# Side chains at the interface of a helical minibinder and a cupin domain

The target was a cupin type-2 domain-containing protein, a member of a family built around a small β-barrel. The sequence used may represent a single domain of it.

Target sequence: MIVKKVAEEPLYENPHGVEAVNLYSHPNAVIIRLTLKPGESLRRHETPTDVAFYVLEGKGVVLIGDEKKEVEKDTLIESPADIVHCWYNESNEILRVLVIKAPKPTKPSNFLEPRKQ

The site combined a patch of β-strands with the surrounding loops, and the binder was an 82-residue minibinder that met it with two helices.

Starting binder sequence: VTERDYEELEDRILNMHAFFAQNVPSAEYRQYAGAFSALYREVRRKLNNREFDDEAEFEYLASAFDRLERRADRAIERVRAR

The predicted pose of the binder on its target:
């Protein structure tokens, strides 16, 4: 049995500049937990595999292609491979999103804009 | 050497760091985490202090990342072959 506690997993610097924890990494899937503080966002990017997002806590605005929607806890969002997407936490509370990539990507995500500094 | 050169190197480091962290088990990731973070911090320091006038230092940092990237790629390949 392999058990992972989020608190015991390493944090790492990443292109989005938000808290990210890797929970699962196998050929069939990658699972990441993202935490966005109020006002934080994910950069516009494309992932080479299909992604599902599941909102664990809070609410946020997700953009996929030309579609935009506010979503909240216990909502799943499908994001097809190679479609630009990003997230915004416009609320005053923590947004937590589970990111499921299936299958595991063989190359990094493609970022469409430079990091804002 | 320009601010943009350092910004591009910063992005390369961050992208590879995240990709590596997502592609290998945590125990293997921990062996490389310090090297990724050290290069990131040096590049971040140059950007924060606006120190862009030493081409040899930029080339040193870029080469250090290239070596780390190759090590990381080999580690990913070993994990996939298991």
């Amino acid at each position: 049995m392999i058990v992972k506690k989020v608190a015991e997993e390493p944090l790492y610097e990443n292109p989005h500049g938000v808290e990210a924890v890797n929970l699962y990494s196998h050929p069939n899937a990658v699972i990441i937990r993202l935490t966005l503080k109020p006002g934080e966002s994910l950069r516009r990017h494309e992932t080479p595999t299909d992604v599902a997002f599941y909102v664990l806590e809070g609410k946020g605005v997700v953009l996929i292609g030309d579609e935009k929607k506010e979503v909240e806890k216990d909502t799943l969002i499908e994001s097809p491979a190679d479609i630009v997407h990003c997230w915004y936490n416009e609320s005053n509370e923590i947004l937590r999103v589970l990111v499921i990539k299936a299958p595991k990507p063989t190359k990094p995500s493609n970022f469409l804009e430079p990091r804002k500094q | 050497v320009t601010e943009r050169d350092y910004e591009e190197l910063e992005d390369r480091i961050l992208n590879m760091h995240a990709f590596f962290a997502q592609n290998v088990p945590s125990a293997e990731y921990r062996q490389y985490a310090g090297a990724f973070s050290a290069l990131y911090r040096e590049v971040r320091r140059k950007l924060n202090n606006r120190e862009f006038d030493d081409e040899a230092e930029f080339e040193y940092l870029a080469s250090a990342f290239d070596r780390l990237e190759r090590r990381a790629d080999r580690a990913i390949e070993r994990v996939r072959a298991r």

At the outset, the binder's first helix ran along the target's Y12–P15 loop, crossed strand residues N22, S25, I32 and K101, and touched the K104–F111 stretch. The second helix lay against target E8–P10 and E13 and reached toward R115 and Q117 in the target's tail.

All structures and outcomes here were computed, and none was tested experimentally. Each mutant was built on and compared with the reference, meaning the best design up to that point.

## The helical face, from position 14 to position 44

The first mutant carried N23E/R30L, and predicted affinity fell. In the reference, binder N23, late in the first helix, lay against target K104 and made a backbone hydrogen bond to it. Binder R30, in the second helix, rested on target P10 and hydrogen-bonded to the backbone of target E8. The mutant could not be placed reliably on the target, so there were no new contacts to inspect. It added an acid and removed a base, and this pair alone could not show which mattered.

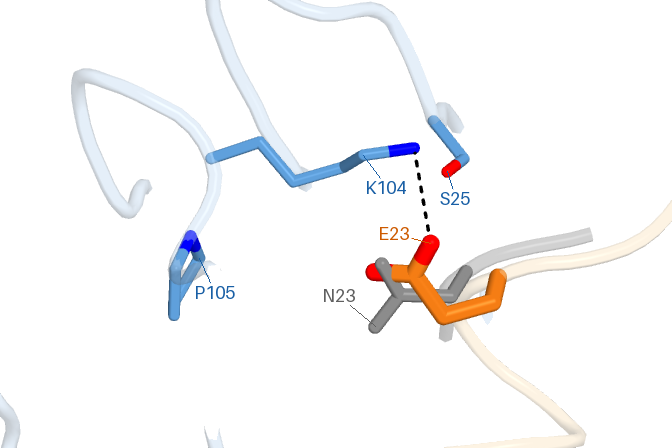
N23E is shown near target S25, K104 and P105, with the old side chain in gray, the new one in orange and target residues in blue. Here and below, any dashes link polar atoms that lie close in one sampled model; only those that persist from model to model count as bonds in the text.

L14Y/A21V, both in the first helix, brought a large predicted loss. Binder L14 had nestled among target E13, N14, P15 and R115, while binder A21 sat against target Y12 and made a backbone hydrogen bond to target N22. No dependable binding arrangement emerged. Both substitutions added bulk, and β-branched valine suits a helix less well than alanine, so crowding or a disturbed helix were plausible causes.

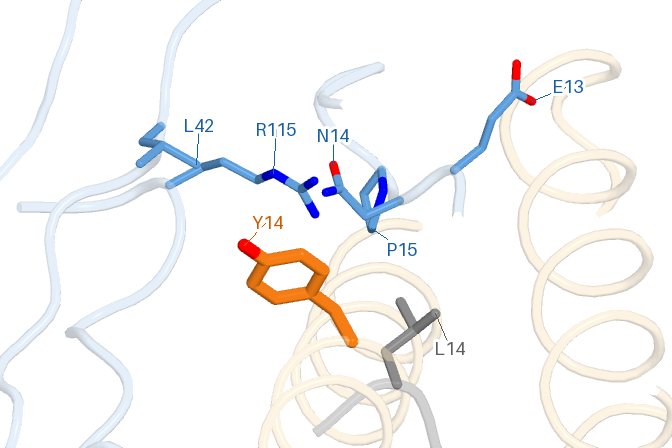
L14Y is shown with target E13, N14, P15, L42 and R115.

F19D/A21H was predicted to be severely damaging. Binder F19 had laid its ring along target T106, K107 and P108. Aspartate exchanged that broad nonpolar surface for a short charged group that is costly to shield from water, and histidine put a ring where only a methyl had faced target Y12. Either could have spoiled the fit, but the mutant's position was too uncertain to tell.

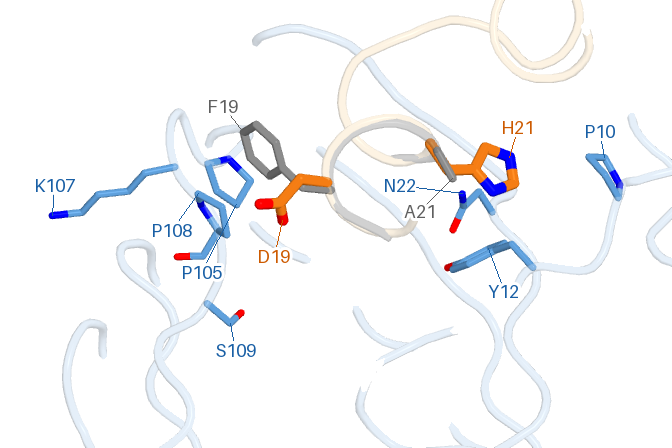
F19D/A21H is laid onto the reference pose, with target P10, Y12, N22, P105, K107, P108 and S109.

With L14F/R44K, predicted affinity fell steeply. Binder R44, in the second helix, had hydrogen-bonded to target Q117 while sitting near the like charge of target R115. Lysine kept that charge, and phenylalanine kept position 14 hydrophobic, yet no convincing complex formed in the model. This suggested that side-chain shape mattered as well as chemical class, though it did not establish at which position.

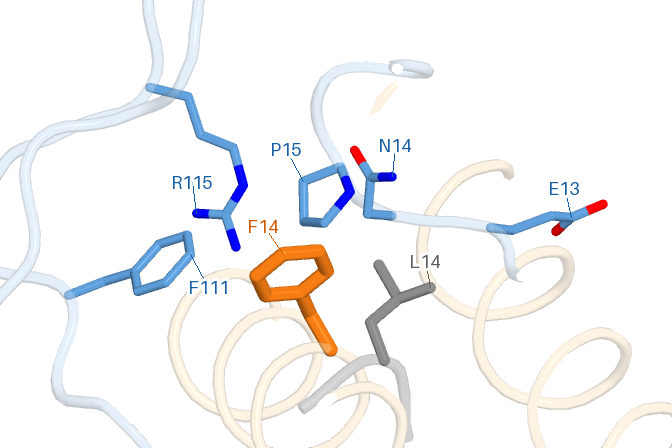
L14F is shown among target E13, N14, P15, F111 and R115.

## The end of the first helix

Q22I/N23E gave a large predicted loss. Binder Q22 had reached onto the target's strands, touching N22 and I32, hydrogen-bonding to K101 and making a backbone hydrogen bond to S25. Isoleucine has neither glutamine's reach nor its amide, so it probably could not serve this partly polar patch. That remained an inference, because the mutant had no trustworthy placement and also carried glutamate at position 23.

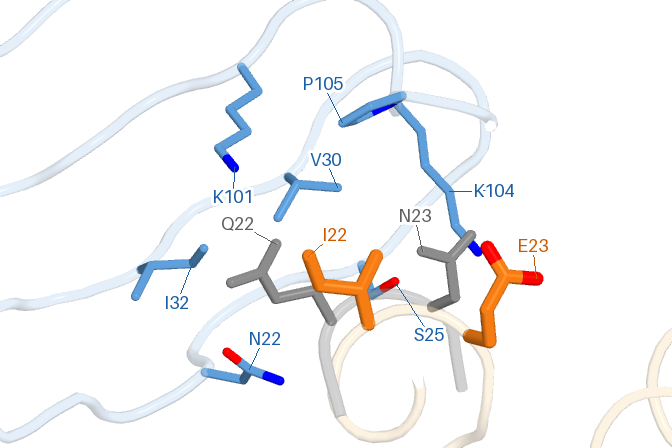
Q22I/N23E is shown with target N22, S25, V30, I32, K101, K104 and P105.

With N23Q/N48D, predicted affinity rose, and this mutant became the reference. Binder Q23 kept asparagine's packing and backbone hydrogen bond with target K104 and added a hydrogen bond to the backbone of target P105. The extra methylene apparently let the neutral amide reach a new partner. Binder position 48, in the second helix, had no persistent target contact before or after. The new bond was the visible explanation, but an indirect contribution from N48D could not be excluded.

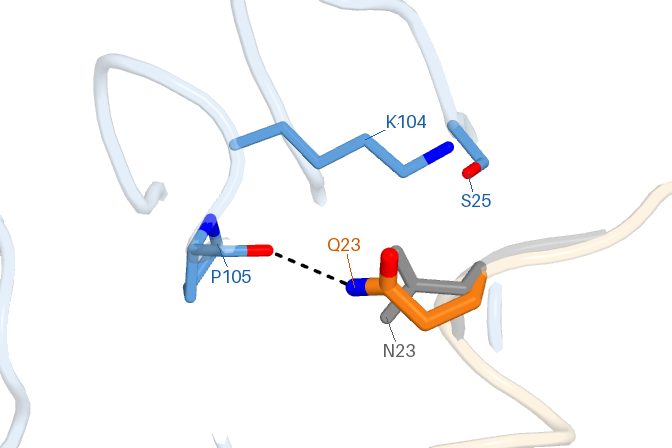
N23Q is shown beside target S25, K104 and P105.

## Along the target's E8–P15 stretch

Y40W, made alone, produced a predicted gain and was carried forward. In the binder's second helix, tyrosine had leaned against target E13, and tryptophan did the same. The larger ring may have covered more of the glutamate's aliphatic stem, but the contacts themselves did not explain the improvement.

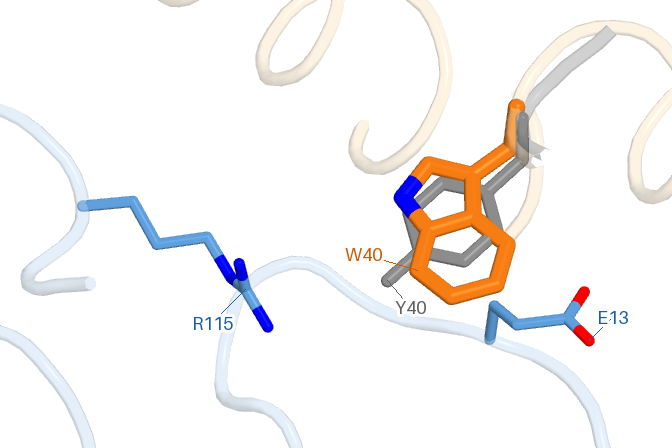
Y40W is shown next to target E13.

H17N was predicted to be tolerated, with essentially no change in affinity. Binder H17, in the first helix, had touched target Y12 and E13 and hydrogen-bonded to the latter. Asparagine bonded to the backbone of E13 instead, and the hydrogen bond from binder S37 to that glutamate disappeared. A smaller polar residue thus seemed an adequate substitute, but it offered no advantage, and the reference kept histidine.

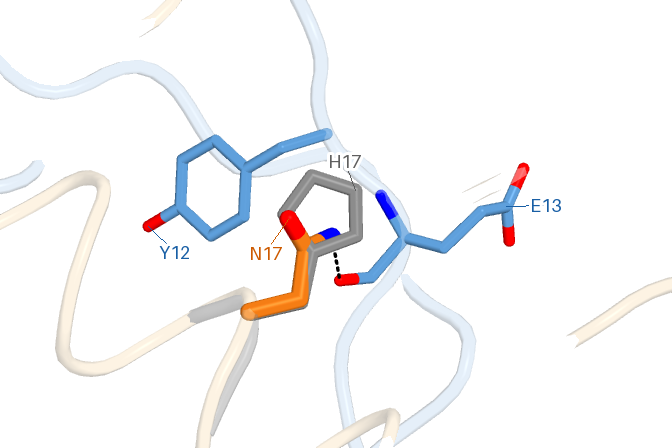
H17N is shown with target Y12 and E13.

L14N/A18Q sent predicted affinity sharply down. The leucine at binder position 14 had presented a nonpolar surface to the target's E13–P15 segment, and binder A18, one helical turn along, had fitted against target Y12 and N14. The model found no reliable way to seat the mutant. Making the first position polar and the second much longer plausibly upset the close fit of helix against loop, although the two effects could not be separated.

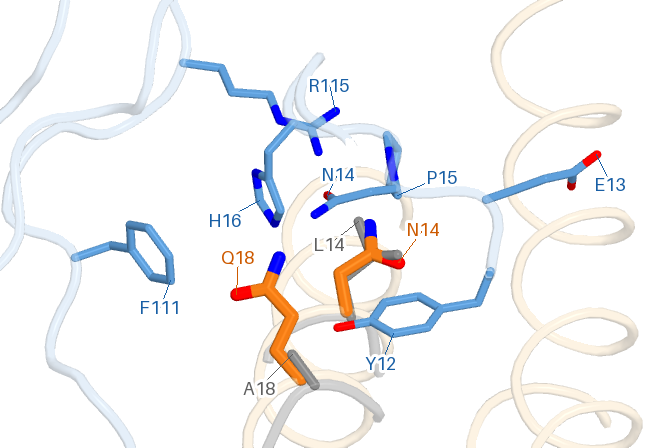
L14N/A18Q is shown with target Y12, E13, N14, P15, H16, F111 and R115.

For Y29W/R30P, the result was a heavy predicted loss. Binder Y29 had rested on target P10 and Y12, and binder R30 had engaged target E8 and P10. Neither replacement held a lasting contact. The first helix was affected too: binder H17 came off target E13, and binder Q22 lost a hydrogen bond to target Y12 while picking up contact with target V30. Proline lacks the backbone NH used in helical hydrogen bonding and may have distorted the second helix, though tryptophan's bulk could also have contributed.

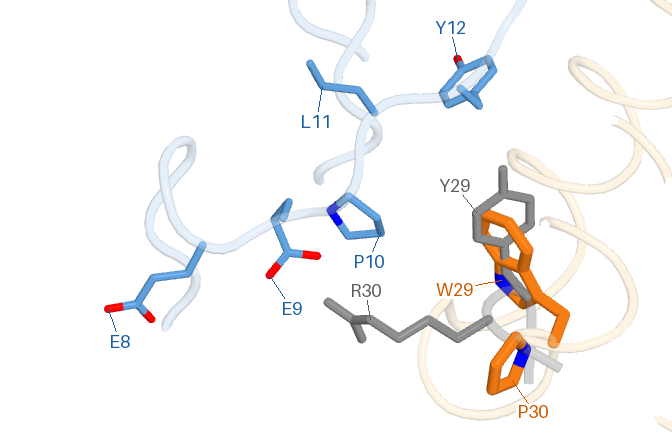
Y29W/R30P is shown with target E8, E9, P10, L11 and Y12.

R30L/W40R was predicted to be advantageous and became the new reference. Binder L30 gave up the hydrogen bond to the backbone of target E8 but stayed on target P10, a natural nonpolar partner. Binder R40 replaced aromatic packing against target E13 with a salt bridge. Meanwhile, binder H17 lost its contact with target Y12 and its hydrogen bond to target E13.

Both new side chains matched their partners chemically, and neither could take sole credit. Leucine's presence in an improved design did cast suspicion on N23E in the first mutant, although the backgrounds differed.

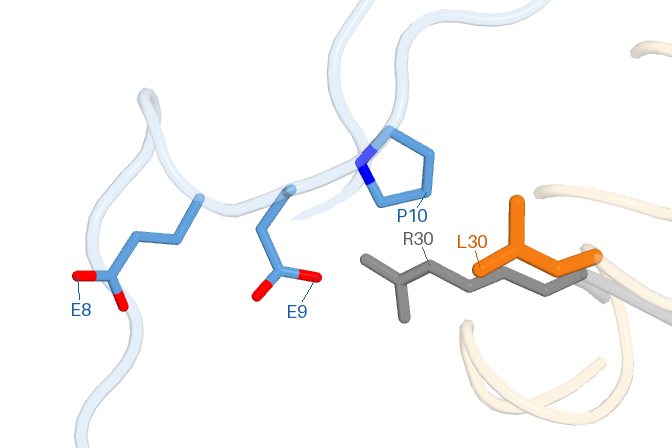
R30L is shown near target E8, E9 and P10.

## Charged partners at target K104 and E13

Q23D lowered predicted affinity. Aspartate kept the packing and backbone hydrogen bond with target K104, formed a salt bridge with it, and added a backbone hydrogen bond to target S25. However, the bond to the backbone of target P105 was gone, and binder R80 now lay near the like charge of target K104. The salt bridge apparently did not repay those costs. Together with the two N23E mutants, this argued against an acid here despite the neighboring lysine.

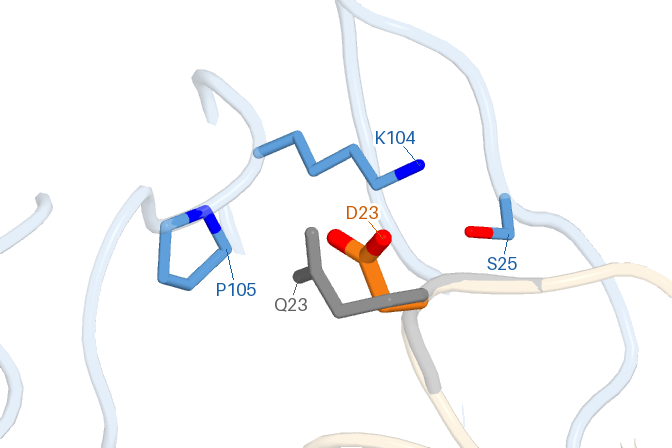
Q23D is shown with target S25, K104 and P105.

A large predicted loss followed from R40A/R44Q. Alanine could not maintain the salt bridge to target E13, and neither new residue stayed in contact with the target. The binder shifted, and its L14 came away from target E13 and N14. Since binder R44 had only grazed target Q117 in this reference, removal of R40 was the likelier cause, perhaps because its salt bridge helped hold both helices in register.

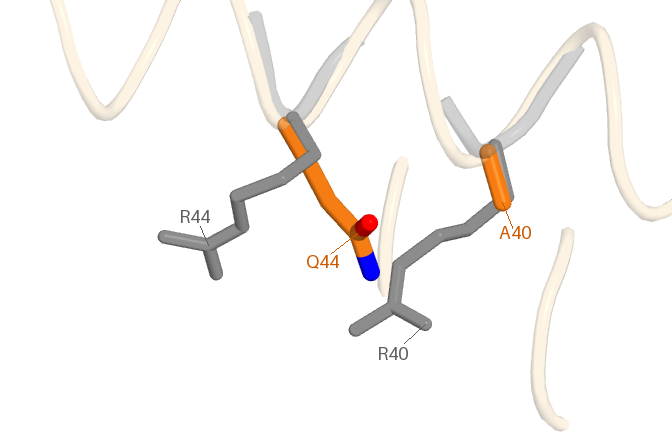
R40A/R44Q is shown with the reference binder laid onto the mutant's pose and no target residue near enough to be drawn.

## Both helices against the target's N-terminal loop

H17Y was predicted to be damaging. Histidine had packed against target E13, whereas tyrosine only brushed target Y12 and E13. In the second helix, binder S26 lost its hydrogen bond to target E9, and binder Y29 lost its hold on target P10 and Y12. Given that the smaller asparagine had been tolerated earlier, the longer ring probably fitted poorly and eased the neighboring helix off the loop.

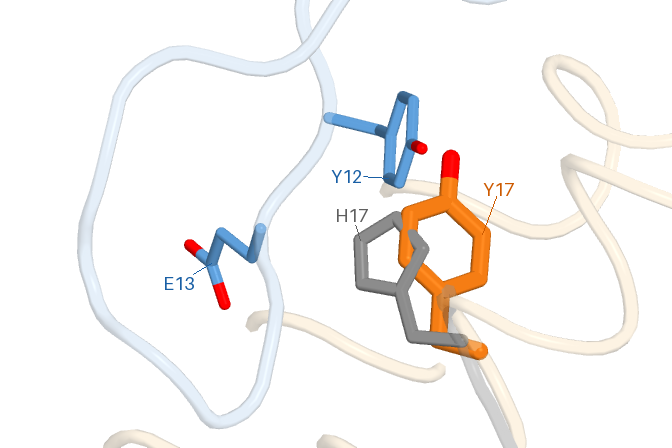
H17Y is shown beside target Y12 and E13.

With E3V/L14F, predicted affinity dropped a long way. Binder position 3 made no sustained target contact as either residue. Phenylalanine at binder position 14 retained leucine's contacts with target E13, N14 and P15 and also reached target R115, so the contacts did not account for the loss. An effect of valine on the first helix was possible. Still, every mutant that replaced L14 had fared much worse, which pointed to a preference for leucine, although none changed it alone.

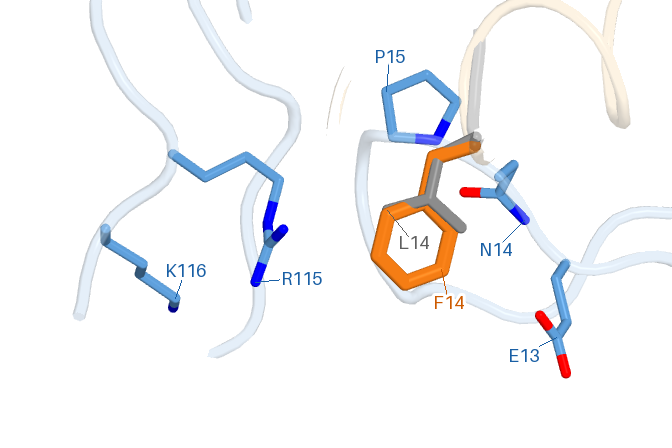
L14F is shown with target E13, N14, P15, R115 and K116.

The single substitution R40N caused a large predicted loss. Asparagine still hydrogen-bonded to target E13, but a short neutral amide had replaced a long charged side chain and its salt bridge. This was the cleanest evidence that binder R40 mattered. Tyrosine and tryptophan had both served here in earlier references, so the position seemed to reward reach as well as complementary charge.

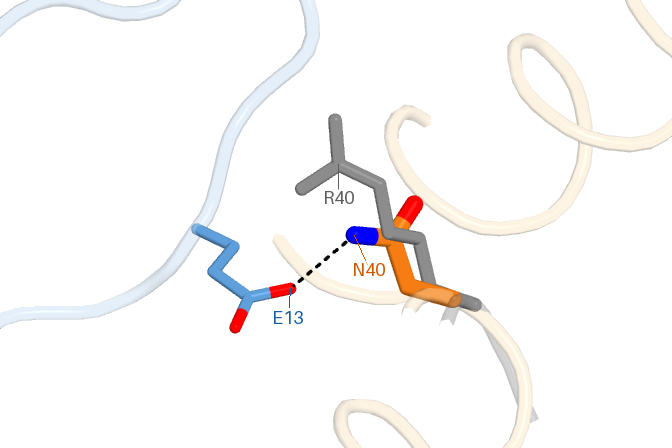
R40N is shown next to target E13.

L30Y/R44H led to a fall in predicted affinity. Tyrosine rested on target P10 as leucine had, while histidine gave up the marginal contact with target Q117. Binder D11 gained a salt bridge with target R115, but binder S26 lost its hydrogen bond to target E9. The larger ring may have disturbed S26, a helical turn away, though the loss could not be assigned to either substitution.

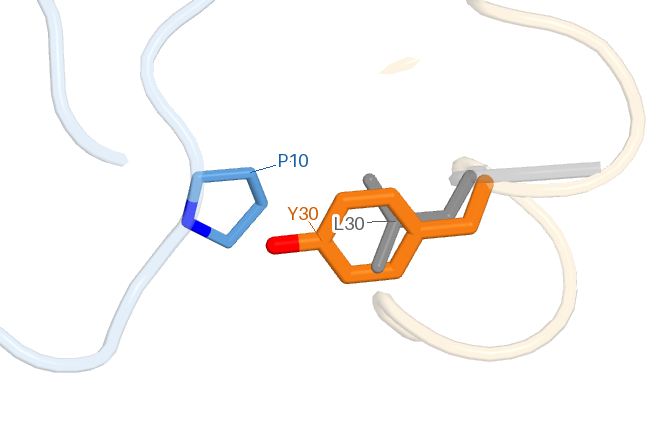
L30Y is shown against target P10.

## The whole interface

The best design overall was the reference established by R30L/W40R. Relative to the start it carried N23Q/R30L/Y40R/N48D, its predicted affinity was far higher, and its interface was modelled with confidence.

Final binder sequence: VTERDYEELEDRILNMHAFFAQQVPSAEYLQYAGAFSALRREVRRKLDNREFDDEAEFEYLASAFDRLERRADRAIERVRAR

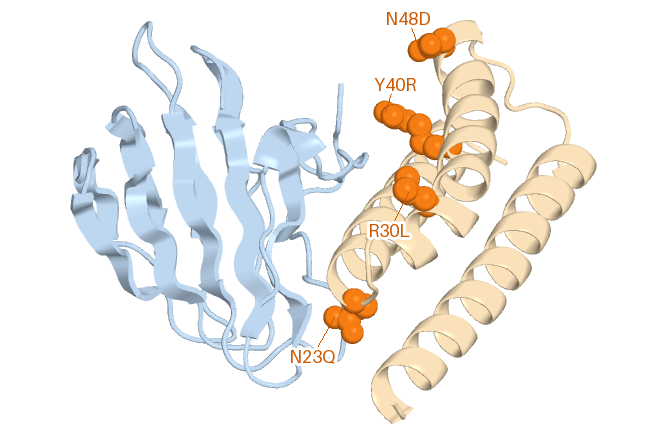
The whole final complex is shown with the target in pale blue, the binder in pale orange and the side chains that differ from the start as orange spheres.

On the binder's first helix, the predictions favored leucine at 14 against target E13–P15, small residues at 18 and 21 against target Y12, phenylalanine at 19 along target T106–P108, and glutamine at 22 on the strands. Those preferences all rested on paired substitutions. Binder position 23 did best with glutamine, a neutral amide long enough to reach the backbone of target P105, and position 17 accepted histidine or asparagine. Binder D11, paired with target R43, and binder N15, against target P15, S109 and F111, were never varied.

On the second helix, the favored arrangement had binder S26 bonded to target E9, binder Y29 and L30 covering target P10, and a long, positive arginine at 40 paired with target E13. The predictions disfavored an acid at binder position 23, tyrosine at 17 and a short side chain at 40. With less certainty about the individual causes, they also argued against aromatic or polar replacements at 14, extra bulk at 18, 21 or 29, aspartate at 19, isoleucine at 22, and proline or tyrosine at 30.